# Designing a minibinder against pollen allergen Lol p 3

Target, Lol p 3 from Lolium perenne: TKVDLTVEKGSDAKTLVLNIKYTRPGDTLAEVELRQHGSEEWEPMTKKGNLWEVKSAKPLTGPMNFRFLSKGGMKNVFDEVIPTAFTVGKTYTPEYN

Starting binder: DREIWELAERIARRYAEEYARSASRPHGIIYREVRLPGGRVVRMRFEVRRGRVRLRRFAVFRR

Folding the sequences together gives this model.
């Protein structure tokens, strides 16, 4: 299973907007959550159209971890995918994809 | 379904800790699968380096 996370317009220190390419035949993403560096909490992202979004009251701290539930029942966790100092327009790929 | 995620993560971290304490532990990327009741599998990838273990990825699925 391969994922690519592209940071989209609208993202800033407190907001992360992602285009997530999930490559598994016959399957799509059902849920996406992130966990900030130093946190024990998984925060759900909201699907808005083809994008996934989270807004925080405080600046997001990376490197950020992601977990995905697919409609086919696959559950995947990827560590340290997006840094605090992300670049809008950049695609981040988990190292162990 | 949240509870299965938490169980799988605890299992993955437990295995990673056991490898970190092993006197003969391999260095590098380690692949492991653990079977759960009900036909589910936890598949793990973790990195062992300089006495430290990082859980790099895990997945939970039905076989």
């Amino acid at each position: 299973t391969k994922v690519d996370l592209t940071v989209e317009k609208g993202s800033d220190a407190k907001t992360l907007v992602l285009n997530i390419k999930y490559t598994r035949p016959g399957d799509t993403l059902a849920e996406v959550e992130l966990r900030q560096h130093g946190s024990e909490e998984w925060e759900p992202m909201t699907k808005k159209g083809n994008l996934w979004e989270v807004k925080s009251a405080k600046p997001l701290t990376g490197p950020m971890n992601f977990r995905f539930l697919s409609k086919g029942g696959m559950k995947n966790v990827f560590d340290e995918v997006i840094p605090t100092a992300f670049t809008v327009g950049k695609t981040y790929t988990p190292e162990y994809n | 379904d949240r509870e299965i995620w938490e169980l799988a993560e605890r299992i993955a971290r437990r295995y990673a800790e056991e490898y970190a304490r092993s006197a003969s532990r391999p260095h590098g990327i380690i692949y492991r699968e653990v079977r759960l009741p009900g036909g589910r599998v936890v598949r793990m990838r973790f990195e062992v380096r300089r006495g430290r273990v990082r859980l790099r990825r895990f997945a939970v699925f039905r076989r």

All structures here are computed, and each change in binding reflects how a prediction model rates the variant's interface, not a measurement.

## Round 1: I29V

With I29V, predicted affinity is essentially unchanged. The isoleucine, in the binder's first strand, rests against target Y96, whereas the shorter valine makes no stable contact and the binder shifts position. The contact with Y96 therefore seems dispensable at this position. The starting design remains the current lead.

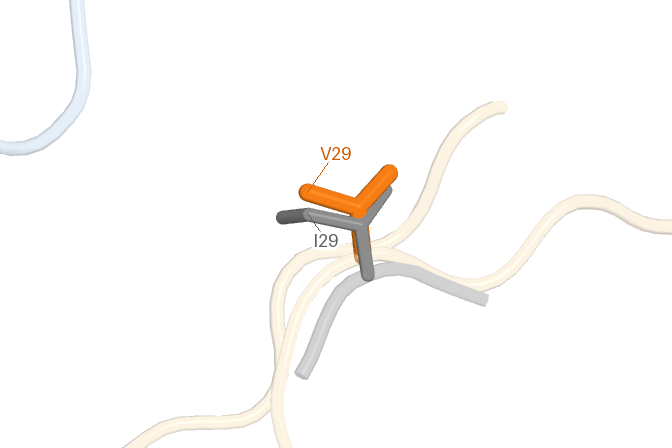
I29V with the old binder overlaid on the new pose, old side chain gray and new orange; target residues, blue in close-ups, are too distant to appear here. Only one of the repeated predictions is pictured each time, with dashes for its possible hydrogen bonds; only those that persist from model to model count as bonds in the text.

## Round 2: W5D+R57S

The pair W5D+R57S ranks higher and becomes the current lead. In the binder's helix, W5 lies across target R67, K75, N76 and V77. Aspartate trades that broad contact for a salt bridge with K75, a chemical match for this positively charged patch.

In the binder's third strand, S57 stays against target F78 but hydrogen bonds to target N97, where arginine bonded to N76. Binder R13 also gains a salt bridge with target D79. Since the substitutions arrive together, neither can take the credit alone.

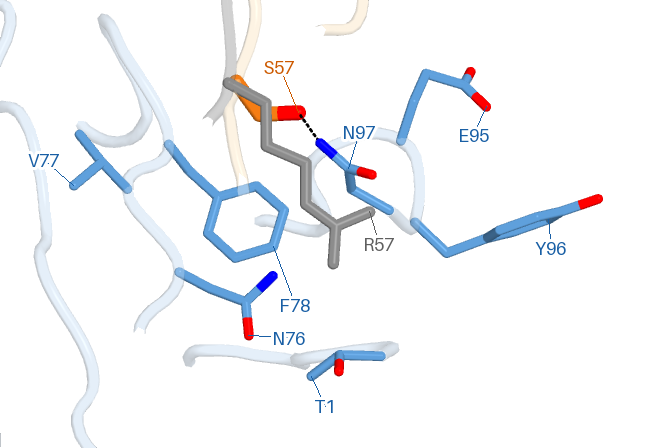
R57S among target residues including N76, F78 and N97.

## Round 3: V60E

Predicted affinity increases with V60E, which is carried forward. This third-strand position pairs with target K75 through a backbone hydrogen bond, and glutamate keeps the bond while adding a salt bridge to the same lysine. Matching that charge plausibly explains the gain, even though the helix loses salt bridges from binder D5 to target K75 and from binder E9 to target R35.

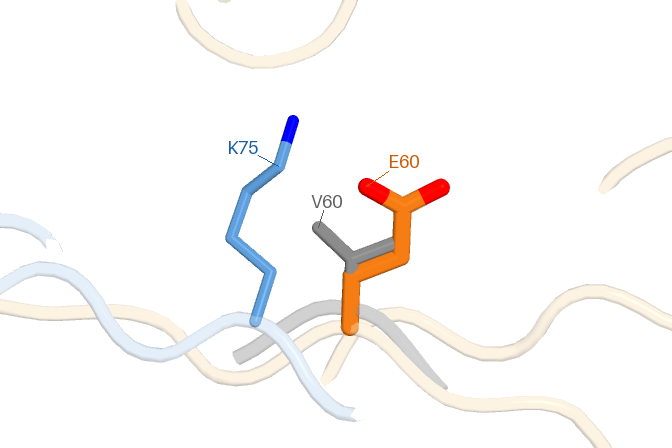
V60E beside target K75.

## Round 4: A59S

A59S is disfavored by the calculation, so alanine stays. In the third strand, A59 sits against target N97, while serine only grazes that residue and target M74, K75 and N76. Its binder neighbors S57 and F58 also lose their hydrogen bonds to N97. The added hydroxyl may disturb a close fit without finding a good partner of its own.

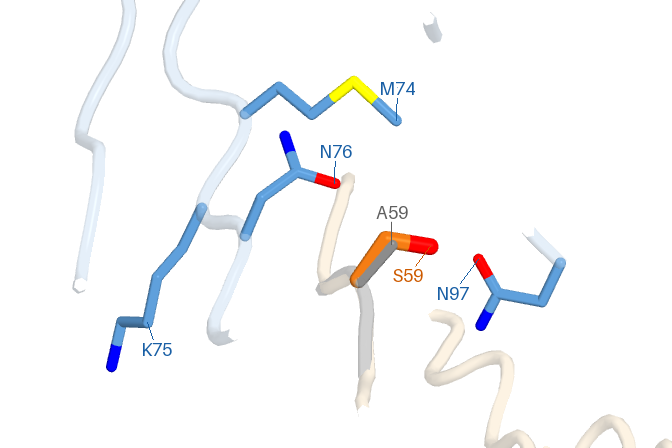
A59S with target M74, K75, N76 and N97.

## Round 5: A59E

A59E ranks far lower and is dropped. The model cannot place this binder reliably, so there are no new contacts to compare with alanine's packing against target N97. One possibility is that a long, charged side chain cannot fit where a methyl group does.

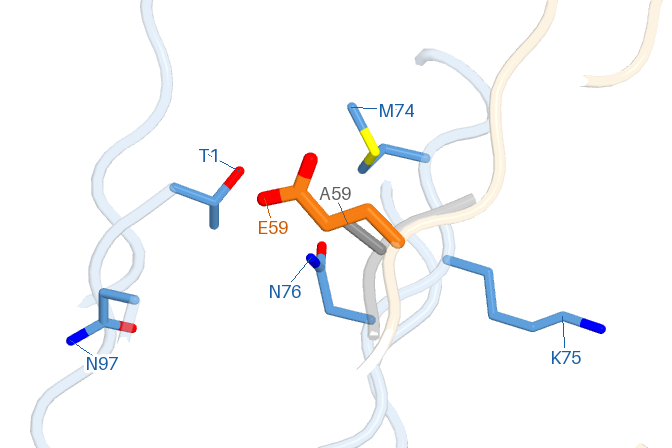
A59E with target T1, M74, K75, N76 and N97.

## Round 6: E60Y

The calculation favors E60Y, and this variant becomes the current lead. Tyrosine preserves the backbone bond to target K75 and replaces glutamate's salt bridge with packing against the lysine. Meanwhile, binder D5 and E9 recover their salt bridges to target K75 and R35, respectively. An aromatic ring suits lysine's long hydrocarbon stem and positive tip, so the gain may come from Y60 covering the side chain while D5 balances its charge.

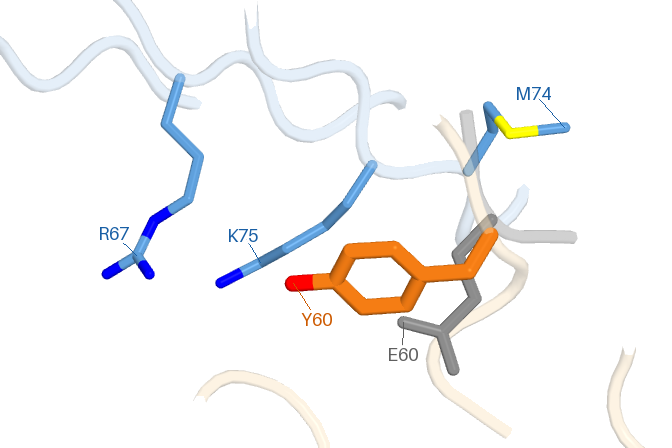
E60Y near target R67, M74 and K75.

## Round 7: F58S

Predicted affinity decreases sharply with F58S, and the current lead keeps phenylalanine. Both residues hold the third strand's backbone bond to target V77, but only the ring packs against the valine. Serine's new backbone bond to target N97 apparently cannot make up for the lost hydrophobic contact. The salt bridge from binder E9 to target R35 also disappears.

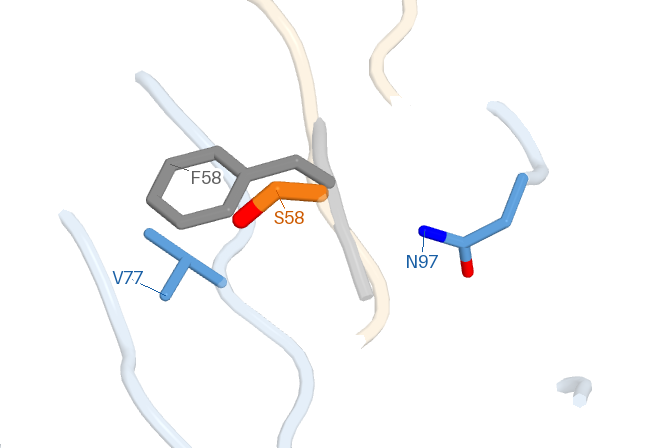
F58S with target V77 and N97.

## Round 8: F61W

F61W ranks slightly higher and is adopted into the current lead. At the end of the third strand, phenylalanine covers target G73 and M74. Tryptophan keeps both contacts and extends to target R24 and G72. Glycines leave the backbone accessible to a flat ring, and the indole's wider coverage probably accounts for the small gain.

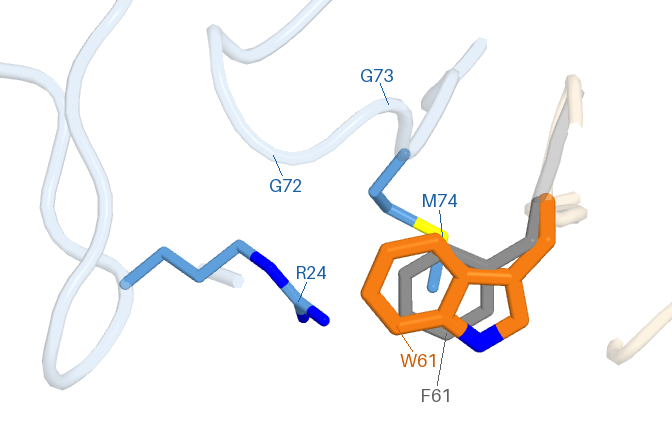
F61W with target R24, G72, G73 and M74.

## Round 9: Y60L

Y60L is strongly disfavored by the calculation and is not kept. Leucine retains the backbone bond to target K75 but loses tyrosine's packing there. Binder D5 also loses its salt bridges to target R67 and K75, which pair with binder D1 instead. A purely aliphatic side chain seems a poor partner for this charged patch.

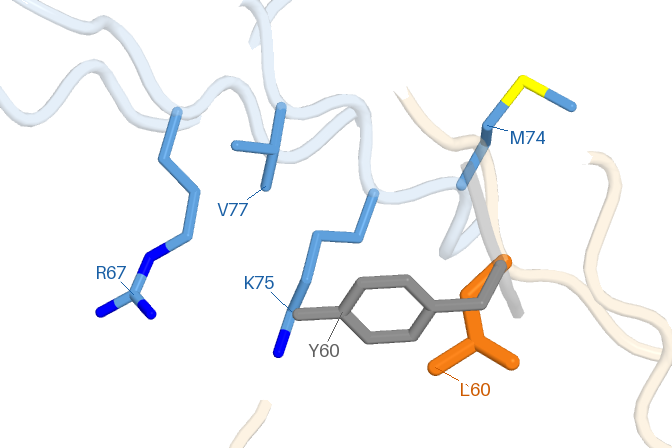
Y60L near target R67, M74, K75 and V77.

## Round 10: A59S

A59S, now in a binder carrying Y60 and W61, ranks slightly lower, and alanine is retained. Here both alanine and serine lie against target N76, so the local contacts do not explain the difference. Farther away, binder R45 loses packing and a hydrogen bond with target Y96. The direction agrees with round 4, though the penalty is milder.

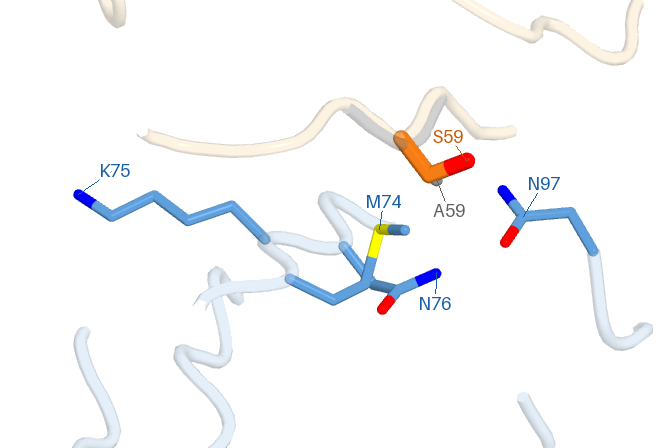
A59S alongside target M74, K75, N76 and N97.

## Round 11: F58Y+Y60I

With F58Y+Y60I, predicted affinity decreases greatly, and the current lead stands. Both third-strand positions keep their backbone bonds and packing, 58 with target V77 and 60 with target K75. However, the binder shifts, and its D1 again replaces D5 as the partner of target R67 and K75. The resemblance to Y60L casts suspicion on isoleucine, but this round alone cannot separate the substitutions.

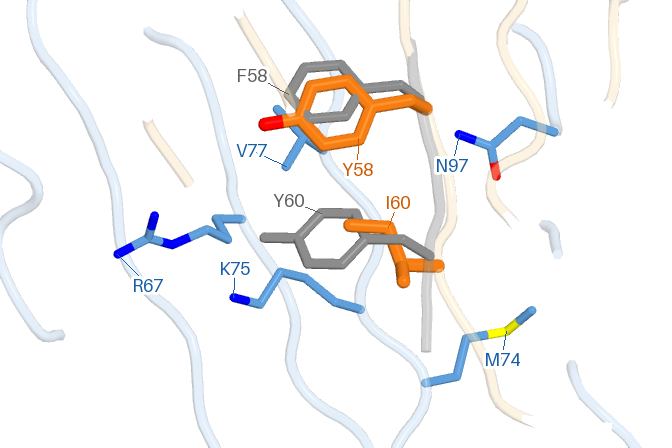
F58Y+Y60I with target R67, M74, K75, V77 and N97.

## Round 12: M44T

M44T ranks about level with the current lead and is not carried forward. Methionine, in the second strand, only brushes target N97, and threonine makes no lasting contact with the target. A side chain so peripheral to the interface probably has little binding contribution to lose.

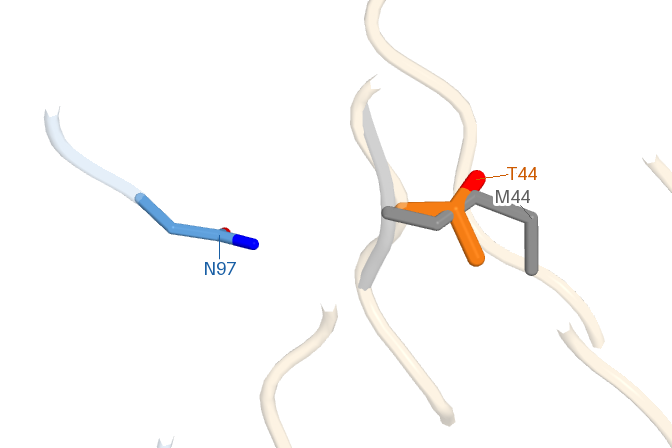
M44T with target N97.

## Round 13: F58N

The calculation disfavors F58N, so phenylalanine stays. Asparagine keeps both the backbone bond and contact with target V77, and adds a backbone bond to target N97. Its small polar amide is nevertheless likely to be a poorer partner for valine than a phenyl ring, consistent with the serine result. Binder D5 also exchanges its salt bridges to target R67 and K75 for one to R35.

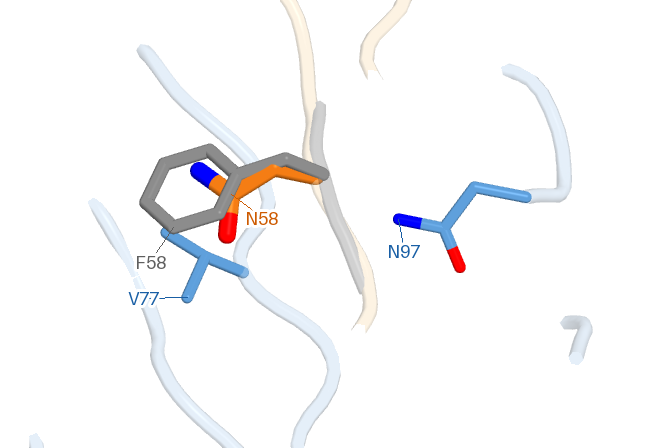
F58N beside target V77 and N97.

## Round 14: R54N

Predicted affinity decreases with R54N, which is set aside. Early in the third strand, R54 forms a salt bridge with E80 in a target loop. Asparagine, shorter and neutral, hardly reaches it. Binder R56 picks up a bridge to E80, but the result suggests that this does not fully replace a long, positive side chain at 54.

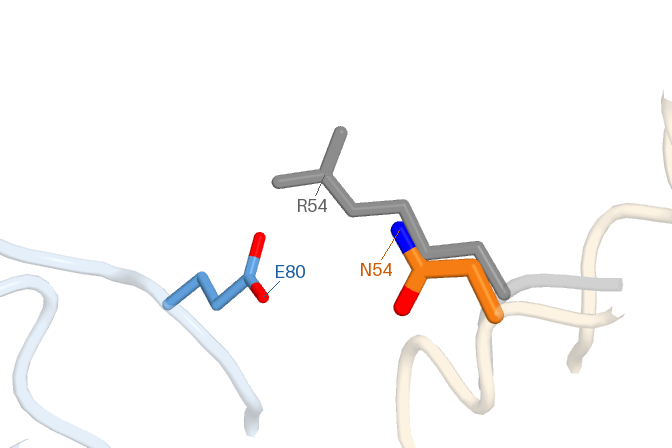
R54N with target E80.

## Round 15: F58Y

F58Y alone leaves predicted affinity about the same, and the current lead keeps F58. Tyrosine preserves the backbone bond and packing with target V77, while an extra backbone bond to target N97 brings no evident benefit. Set beside serine and asparagine, this suggests that the aromatic ring is what matters. It also points to Y60I as the likely source of the loss in round 11.

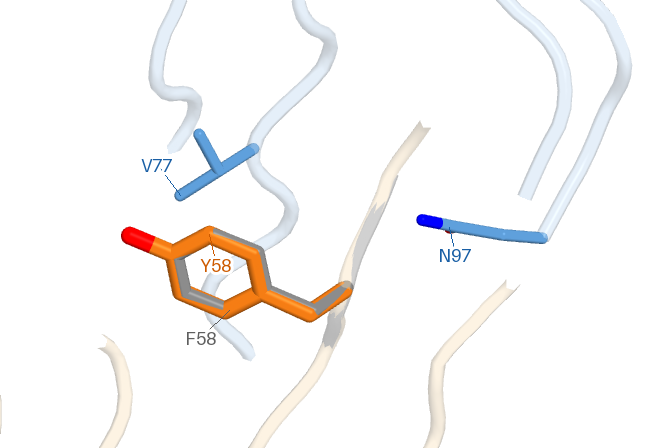
F58Y beside target V77 and N97.

## Round 16: E9W

E9W ranks much lower and is discarded. From the helix, E9 forms a salt bridge with target R35, whereas tryptophan makes only glancing contact with target R35 and D79. Binder D5 loses its hold on target K75 as well. Bulk appears to be no substitute for a complementary charge here.

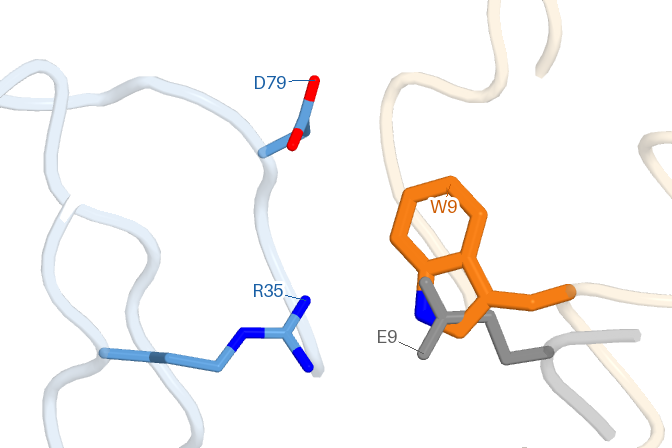
E9W with target R35 and D79, the old binder overlaid on the new pose.

## Round 17: R45M+Y60Q

The calculation has no clear preference between R45M+Y60Q and the current lead, which stays in place. In the second strand, methionine gives up arginine's hydrogen bonds and packing with target Y96 and rests against target E95. Q60 keeps the backbone bond to target K75 without tyrosine's packing.

Polar glutamine may suit the lysine better than leucine or isoleucine does, or M45 may offset a loss. Binder D5 loses its salt bridges here too, so their loss alone cannot explain rounds 9 and 11.

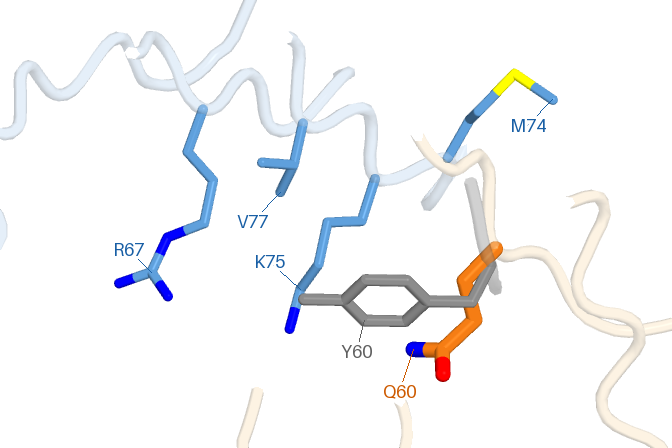
Y60Q near target R67, M74, K75 and V77.

## Round 18: E47R+F58Y

E47R+F58Y ranks lower, and neither substitution is kept. E47, in the second strand, has no stable target contact, while arginine reaches target E95 and forms a salt bridge. Y58 maintains phenylalanine's contacts with target V77. Because F58Y alone is neutral, E47R is the likelier cause, perhaps through rearranging nearby binder R45, which loses its hydrogen bonds to target Y96. A new salt bridge need not be a net gain.

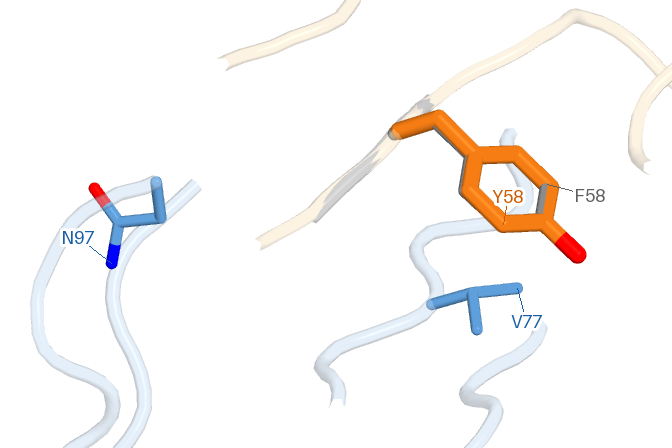
F58Y, one half of the pair, with target V77 and N97.

## Round 19: W61V

Predicted affinity decreases steeply with W61V, so tryptophan stays. W61 spans target R24, G72, G73 and M74, but the valine variant yields no dependable binding arrangement from which to read contacts. Presumably a small, branched side chain cannot cover the surface that either aromatic ring does.

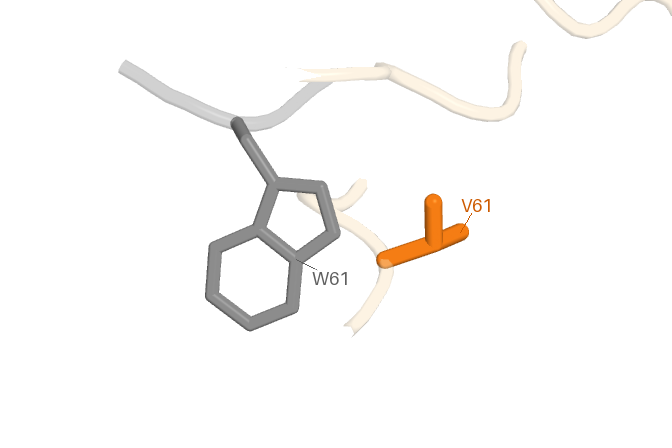
W61V with the old binder overlaid on the new pose and no target residue near enough to draw.

## What this target wants from a binder

The best design is the one from round 8. It carries W5D+R57S+V60Y+F61W relative to the start, ranks far higher than the start, and has a confidently predicted interface.

Final binder: DREIDELAERIARRYAEEYARSASRPHGIIYREVRLPGGRVVRMRFEVRRGRVRLRSFAYWRR

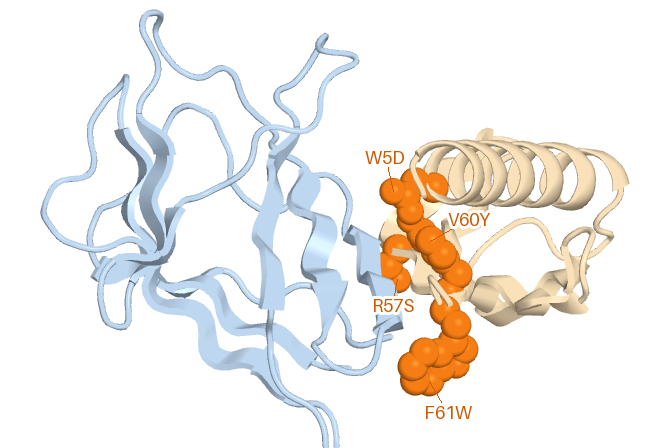
The final complex, with the target pale blue, the binder pale orange and side chains that differ from the start as orange spheres.

The predictions favor a binder whose third strand and adjoining loop pair with the target backbone, joining binder R56, F58, Y60 and R62 to target D79, V77, K75 and G73, respectively. Side chains then decide much of the ranking. Binder position 58 favors phenylalanine or tyrosine against target V77, and position 61 favors a broad ring over target G73 and M74, with tryptophan slightly ahead. Alanine is the best residue tried at 59. At 60, tyrosine against target K75 outranks glutamate, which outranks valine; glutamine is tolerated, though seen only alongside R45M.

Around this strand, the predictions favor complementary charges: binder E9 against target R35, and binder R54 against target E80. Binder D5, facing target R67 and K75, and binder S57, facing target F78 and N97, are supported only as a pair. Binder positions 29 and 44 are indifferent to the substitutions tried.

The calculation argues against small polar residues at binder position 58, serine or especially glutamate at 59, branched aliphatic residues at 60, valine at 61, and probably arginine at 47. It also disfavors the substitutions that remove the charges at 9 and 54.